The target is the HitA protein from Betaproteobacteria: MTDCIFCKIVSKDIPASIVYEDDDMVCFKDINPSAPVHLLLIPKTHFDSLAHAKPEHEALLGKMMMKVPQIAADNGLANGFKTQINTGKGGGQEVFHLHIHILGRPA

The starting antibody Fv, numbered sequentially along each chain: VH: QITLKESGPTLVKPTQTLTLTCTFSGFSLNKWHVSLSWIRQPPGKALEWLASILALDVKFYNPSLKSRLTVTKDTSKNQVVLTMTNMDPVDTATYYCARIGTGEDIYWGQGTLVTVSS VL: DIQMTQSPSSLSTSVGDRVTITCRASQDISDRLAWYQQKPGKAPKLLIYDATSLKSGVASRFSGSGSGTDFTFTISSLQPEDVATYFCQQKSVIRLTFGQGTKLEIK

All structures and binding effects here are computed rather than measured, and may be mistaken.

## Design 1

Light-chain Asp50 forms a salt bridge with target Lys89. Should Asp50Ala be considered a downgrade from the starting design?

No, it is predicted to be a lateral move, and the start remains the running best. Ala50 makes no lasting contact, which suggests that the bridge adds little.

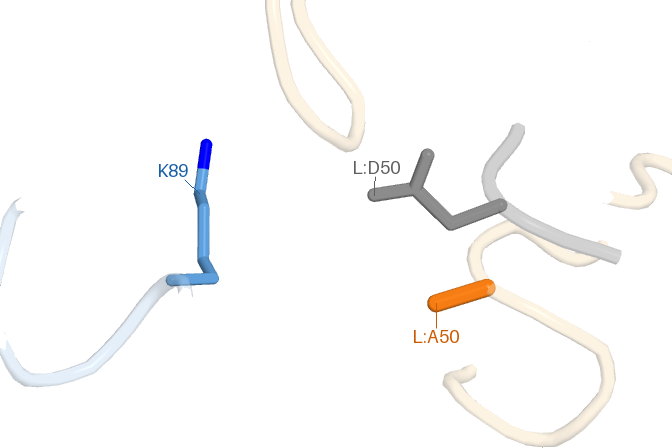
Light-chain Asp50Ala, with the old side chain gray, the new one orange and target Lys89 blue. Each close-up shows one of several predicted models, with close polar atoms joined by dashes; a bond that most other predictions lack is treated as absent in the text.

## Design 2

Does replacing that same Lys89 partner through light-chain Asp50Trp strengthen the hold on the target?

Yes, predicted binding strengthens, and this becomes the running best. Trp50 lies against target Lys89 and Phe96. Heavy-chain Thr102 and light-chain Ser92 gain hydrogen bonds to the target backbone, while light-chain Asp31 loses its bridge to Lys89. Burying a broad ring probably outweighs the lost charge pairs.

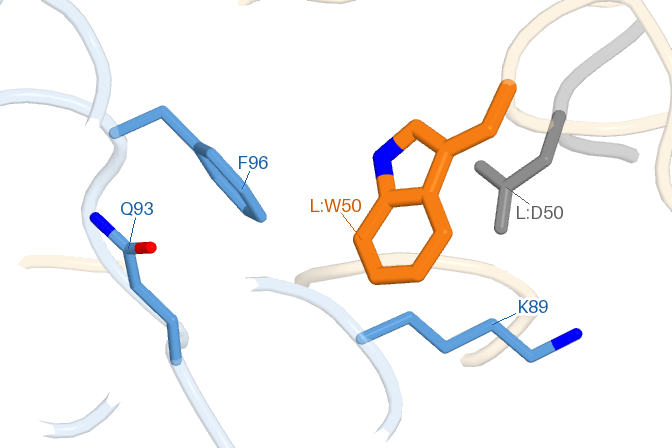
Light-chain Asp50Trp with target Lys89, Gln93 and Phe96.

## Design 3

Light-chain Ile94 rests against target Asp3, Cys4, Ile5 and Lys8. What does Ile94Val do to binding?

It impairs modelled binding, so Ile94 stays. Valine, one carbon shorter, reaches only Asp3 and Ile5, and the reduced packing is the likely cost.

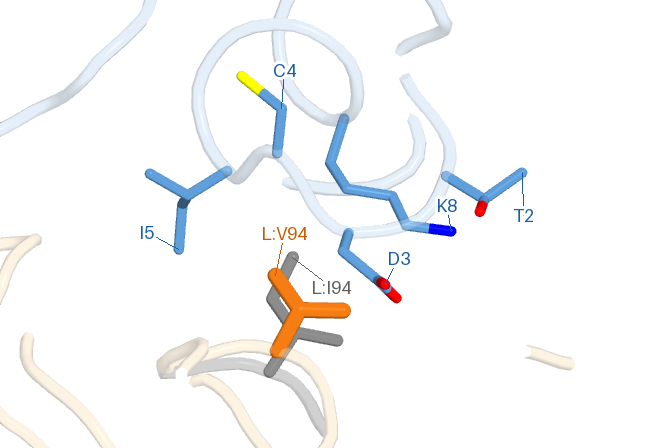
Light-chain Ile94Val with target Asp3, Cys4, Ile5 and Lys8.

## Design 4

Heavy-chain Trp32 sits among target Ile5, Phe6, Ile9, Ile14, Phe28 and Ile31. Does Trp32Ile lose or gain affinity?

It loses predicted affinity and is dropped. Ile32 keeps only Ile5 and Ile31, the binder shifts, and hydrogen bonds to target Glu94 disappear. The large indole appears to anchor the antibody in this hydrophobic pocket.

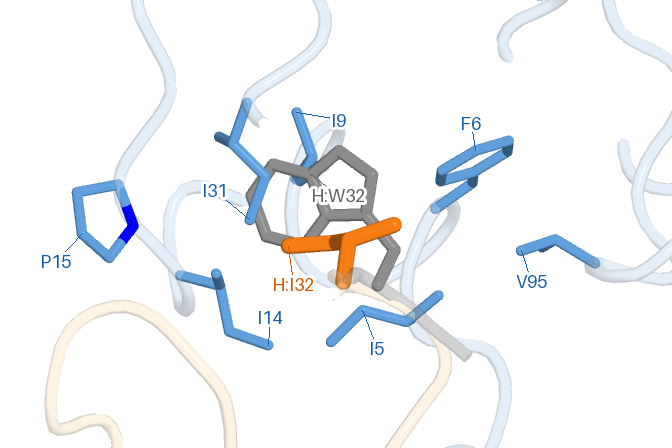
Heavy-chain Trp32Ile with target Ile5, Phe6, Ile9, Ile14 and Ile31.

## Design 5

Light-chain Arg32 touches target Met1 and forms a salt bridge with Asp48. Is Arg32Tyr worse at binding than the running best?

Yes, it is predicted to be worse, and Arg32 stays. Tyrosine hydrogen-bonds to Asp48 and meets target Phe96, but these contacts apparently cannot replace the charge pair.

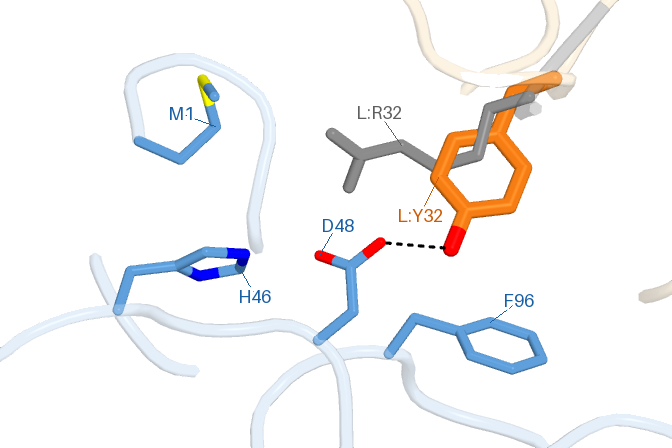
Light-chain Arg32Tyr with target Met1, His46, Asp48 and Phe96.

## Design 6

Heavy-chain Leu56, in CDR-H2, leans on target Ile31. Which direction does binding move with Leu56Val?

Upward in the prediction, giving a new running best. Val56 still touches Ile31. Heavy-chain Trp32 gains a hydrogen bond to target Asp30, and heavy-chain Glu104 a bridge to target Lys89, though some other contacts lapse. The shorter side chain may let the loops settle more favorably.

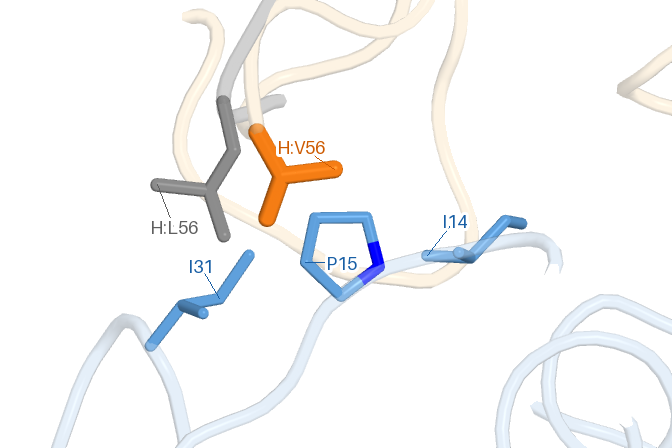
Heavy-chain Leu56Val with target Ile14, Pro15 and Ile31.

## Design 7

In the heavy chain, Asn30 grazes target Ile31 and Asn32, Val58 contacts target Ile14 and Pro15, Phe60 contacts target Lys8 and Ile14, and Glu104 pairs with target Lys89. Are Asn30Tyr, Val58Ile, Phe60Tyr and Glu104Asp together a downgrade?

Yes, a predicted downgrade, and none is kept. Tyr30 remains peripheral and Asp104 keeps the bridge, but Ile58 loses Ile14 and Tyr60 only skims its partners. Looser packing around Ile14 may be responsible, though no single mutation can be blamed.

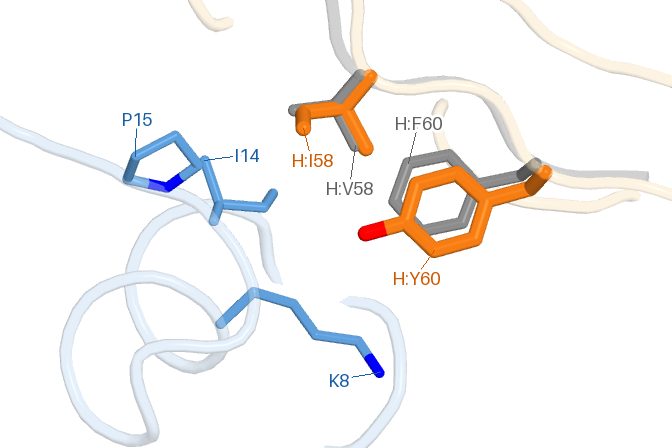
Heavy-chain Val58Ile and Phe60Tyr with target Lys8, Ile14 and Pro15.

## Design 8

Heavy-chain Gly103, in CDR-H3, has no stable contact with the target. Does Gly103Ser strengthen the hold?

No, computed binding stays roughly level, and the running best is unchanged. Serine only brushes target Lys89, probably too lightly to matter.

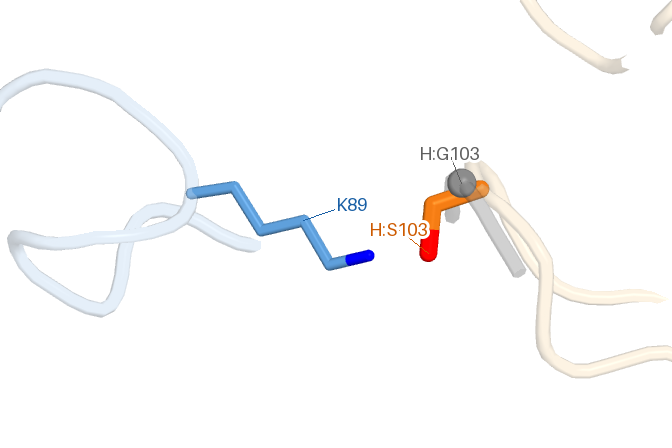
Heavy-chain Gly103Ser with target Lys89.

## Design 9

Heavy-chain His33 lies against target Glu94. What does His33Tyr do to binding?

It impairs predicted binding, so His33 stays. Tyrosine touches target Val95 as well as Glu94, but heavy-chain Glu104 and light-chain Tyr49 lose their polar bonds to target Lys89. The larger ring may disturb that network.

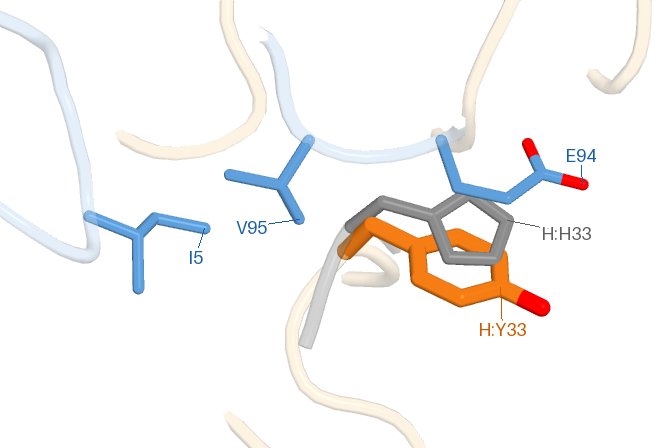
Heavy-chain His33Tyr with target Ile5, Glu94 and Val95.

## Design 10

Heavy-chain Glu104 forms a salt bridge with target Lys89. Does Glu104Asp alone lose or gain affinity?

Neither, by prediction, and Glu104 stays. The shorter acid still reaches Lys89, which suggests that the loss in design 7 involves its other mutations.

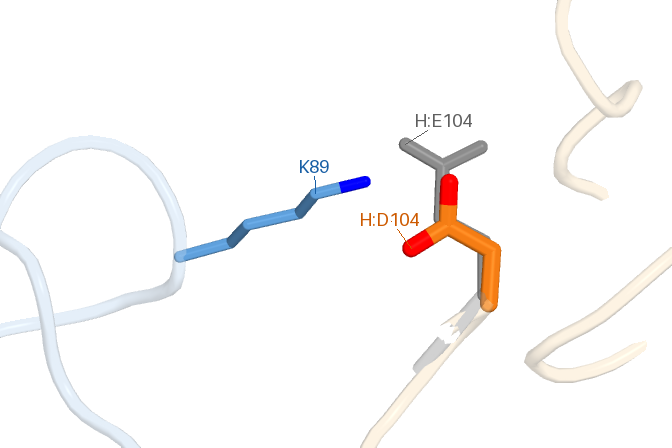
Heavy-chain Glu104Asp with target Lys89.

## Design 11

Heavy-chain Ala55 only just reaches target Ile31. Is Ala55Val worse at binding than the running best?

Yes, it is predicted to be far worse and is discarded. Valine presses against Ile31, while light-chain Val93 and Arg95 lose their packing with target Ile5 and Asp3. Extra bulk might strain the fit, but the contacts do not fully explain so large a drop.

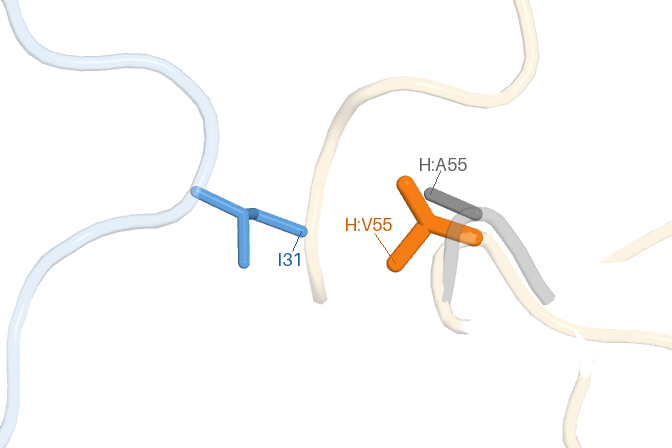
Heavy-chain Ala55Val with target Ile31.

## Design 12

Heavy-chain Ser28 and Gly103 make no lasting contact, heavy-chain Val58 touches target Ile14 and Pro15, and light-chain Val93 touches target Ile5. Which direction does binding move with heavy-chain Ser28Pro, Val58Ala and Gly103Ser plus light-chain Val93Leu?

Upward, as modelled, and all four enter the running best. Pro28 stays off the target, Ala58 keeps Ile14, Ser103 grazes target Lys89 and Leu93 keeps Ile5. Heavy-chain His33 regains its hydrogen bond to target Glu94. Gly103Ser is neutral alone, so the gain probably involves the others, whose effects cannot be separated.

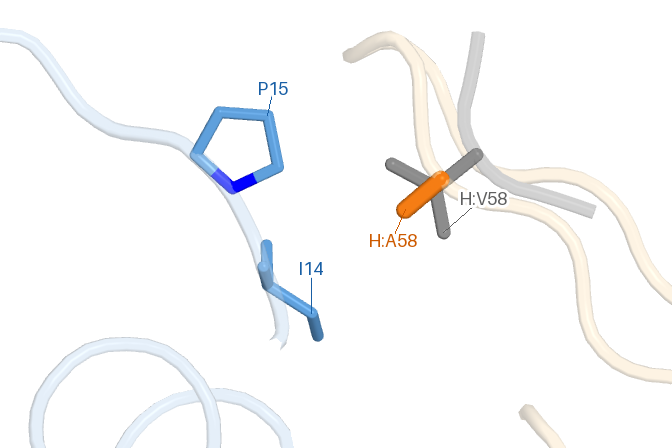
Heavy-chain Val58Ala with target Ile14 and Pro15.

## Design 13

Light-chain Arg32 still pairs with target Asp48. Should Arg32Gln be considered a downgrade?

Yes, predicted binding falls, and Arg32 stays. Glutamine finds no steady partner, and the bridge from heavy-chain Glu104 to target Lys89 also goes. With tyrosine falling short too, the positive charge seems important.

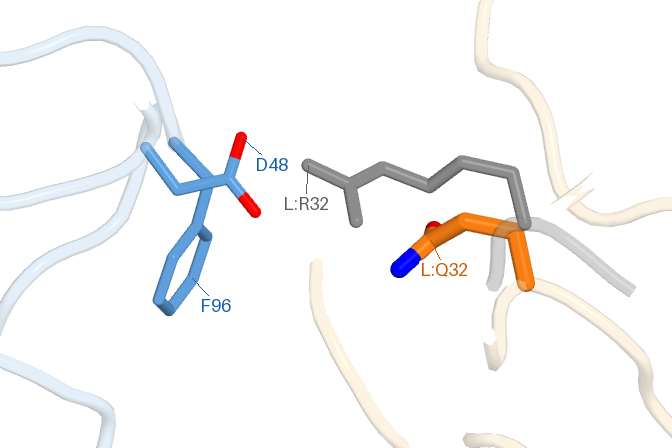
Light-chain Arg32Gln with target Asp48 and Phe96.

## Design 14

Heavy-chain Val34, in CDR-H1, does not engage the target. Does Val34Ile strengthen the hold?

No, expected binding stays about where it is, and Val34 remains. Isoleucine makes no lasting contact either, which probably explains the indifference.

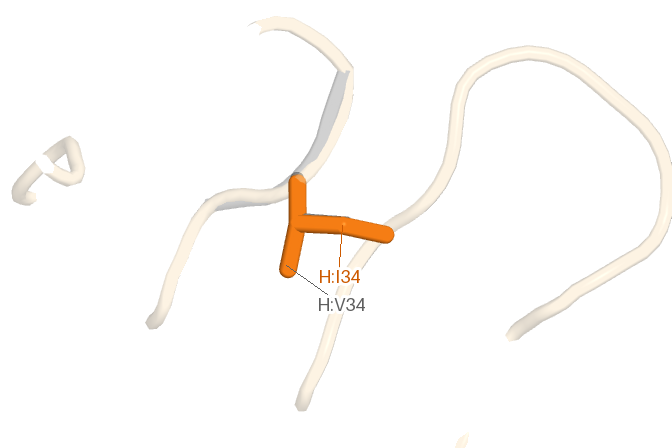
Heavy-chain Val34Ile, with no target residue near enough to draw.

## Design 15

Heavy-chain Ala58 touches target Ile14, and heavy-chain Ser103 brushes target Lys89. Light-chain Trp50 rests on target Phe96, and light-chain Arg95 packs and pairs with target Asp3. What do heavy-chain Ala58Val and Ser103Gly plus light-chain Trp50Asp and Arg95Lys do to binding?

They greatly impair predicted binding, and none is kept. Val58 adds target Pro15, Gly103 has no partner, Asp50 trades Phe96 for a bridge to Lys89, and Lys95 scarcely reaches Asp3. Heavy-chain Glu104 loses Lys89. Design 2 suggests that removing Trp50 contributes, while Arg95Lys is never tested alone.

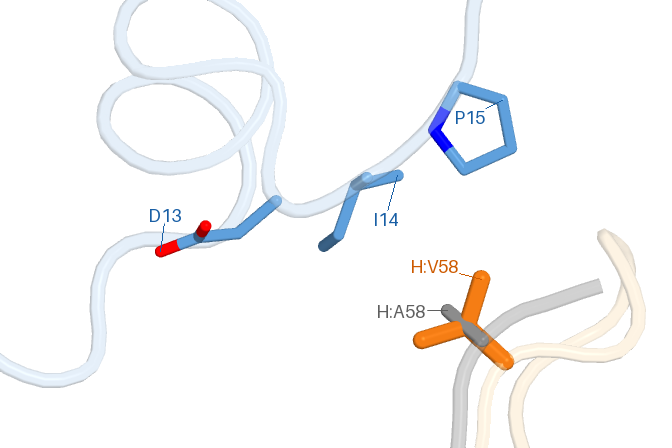
Heavy-chain Ala58Val with target Asp13, Ile14 and Pro15.

## Design 16

Light-chain Ile94 now contacts target Asp3 and Lys8. Does Ile94Trp lose or gain affinity?

It loses a great deal of predicted affinity, so Ile94 stays. Tryptophan adds target Ile5, but heavy-chain Leu54 and Phe60 lose target Ile14 and Lys8, respectively. The ring probably crowds a site that valine underfills.

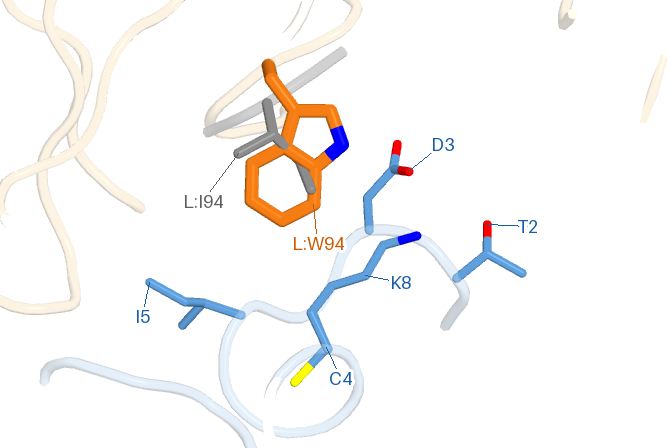
Light-chain Ile94Trp with target Asp3, Cys4, Ile5 and Lys8.

## What the target wants

Design 12 is the overall best, predicted to bind far better than the start. It carries heavy-chain Ser28Pro, Leu56Val, Val58Ala and Gly103Ser, with light-chain Asp50Trp and Val93Leu.

Its sequence: VH: QITLKESGPTLVKPTQTLTLTCTFSGFPLNKWHVSLSWIRQPPGKALEWLASILAVDAKFYNPSLKSRLTVTKDTSKNQVVLTMTNMDPVDTATYYCARIGTSEDIYWGQGTLVTVSS VL: DIQMTQSPSSLSTSVGDRVTITCRASQDISDRLAWYQQKPGKAPKLLIYWATSLKSGVASRFSGSGSGTDFTFTISSLQPEDVATYFCQQKSLIRLTFGQGTKLEIK

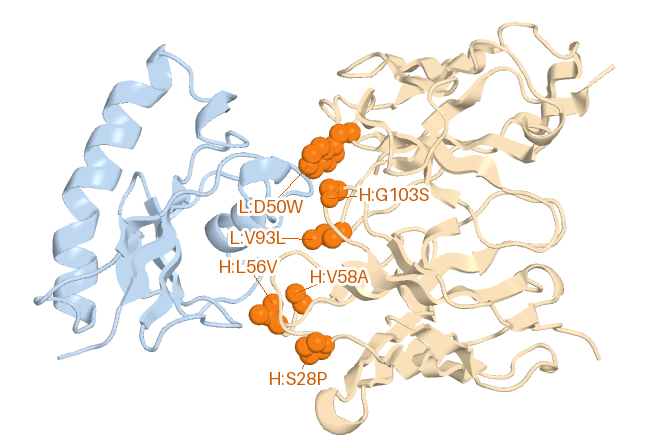
The final complex, with the target pale blue, the binder pale orange and side chains that differ from the start as orange spheres.

The predictions favor two large aromatics: heavy-chain Trp32 in the pocket around target Ile5, Phe6 and Ile31, and light-chain Trp50 on target Phe96. They also favor closely sized aliphatic residues, with heavy-chain Val56 against target Ile31 and light-chain Ile94 against target Asp3 and Lys8.

Among polar contacts, they prefer light-chain Arg32 opposite target Asp48 and heavy-chain His33 beside target Glu94, and accept either acid at heavy-chain 104 for target Lys89. Heavy-chain Phe60 and light-chain Arg95 look worth keeping, though that evidence comes only from combined mutations.

The predictions disfavor shrinking either tryptophan, neutralizing light-chain Arg32, resizing light-chain Ile94, or adding bulk at heavy-chain 33 or 55, where a new local contact comes with losses elsewhere.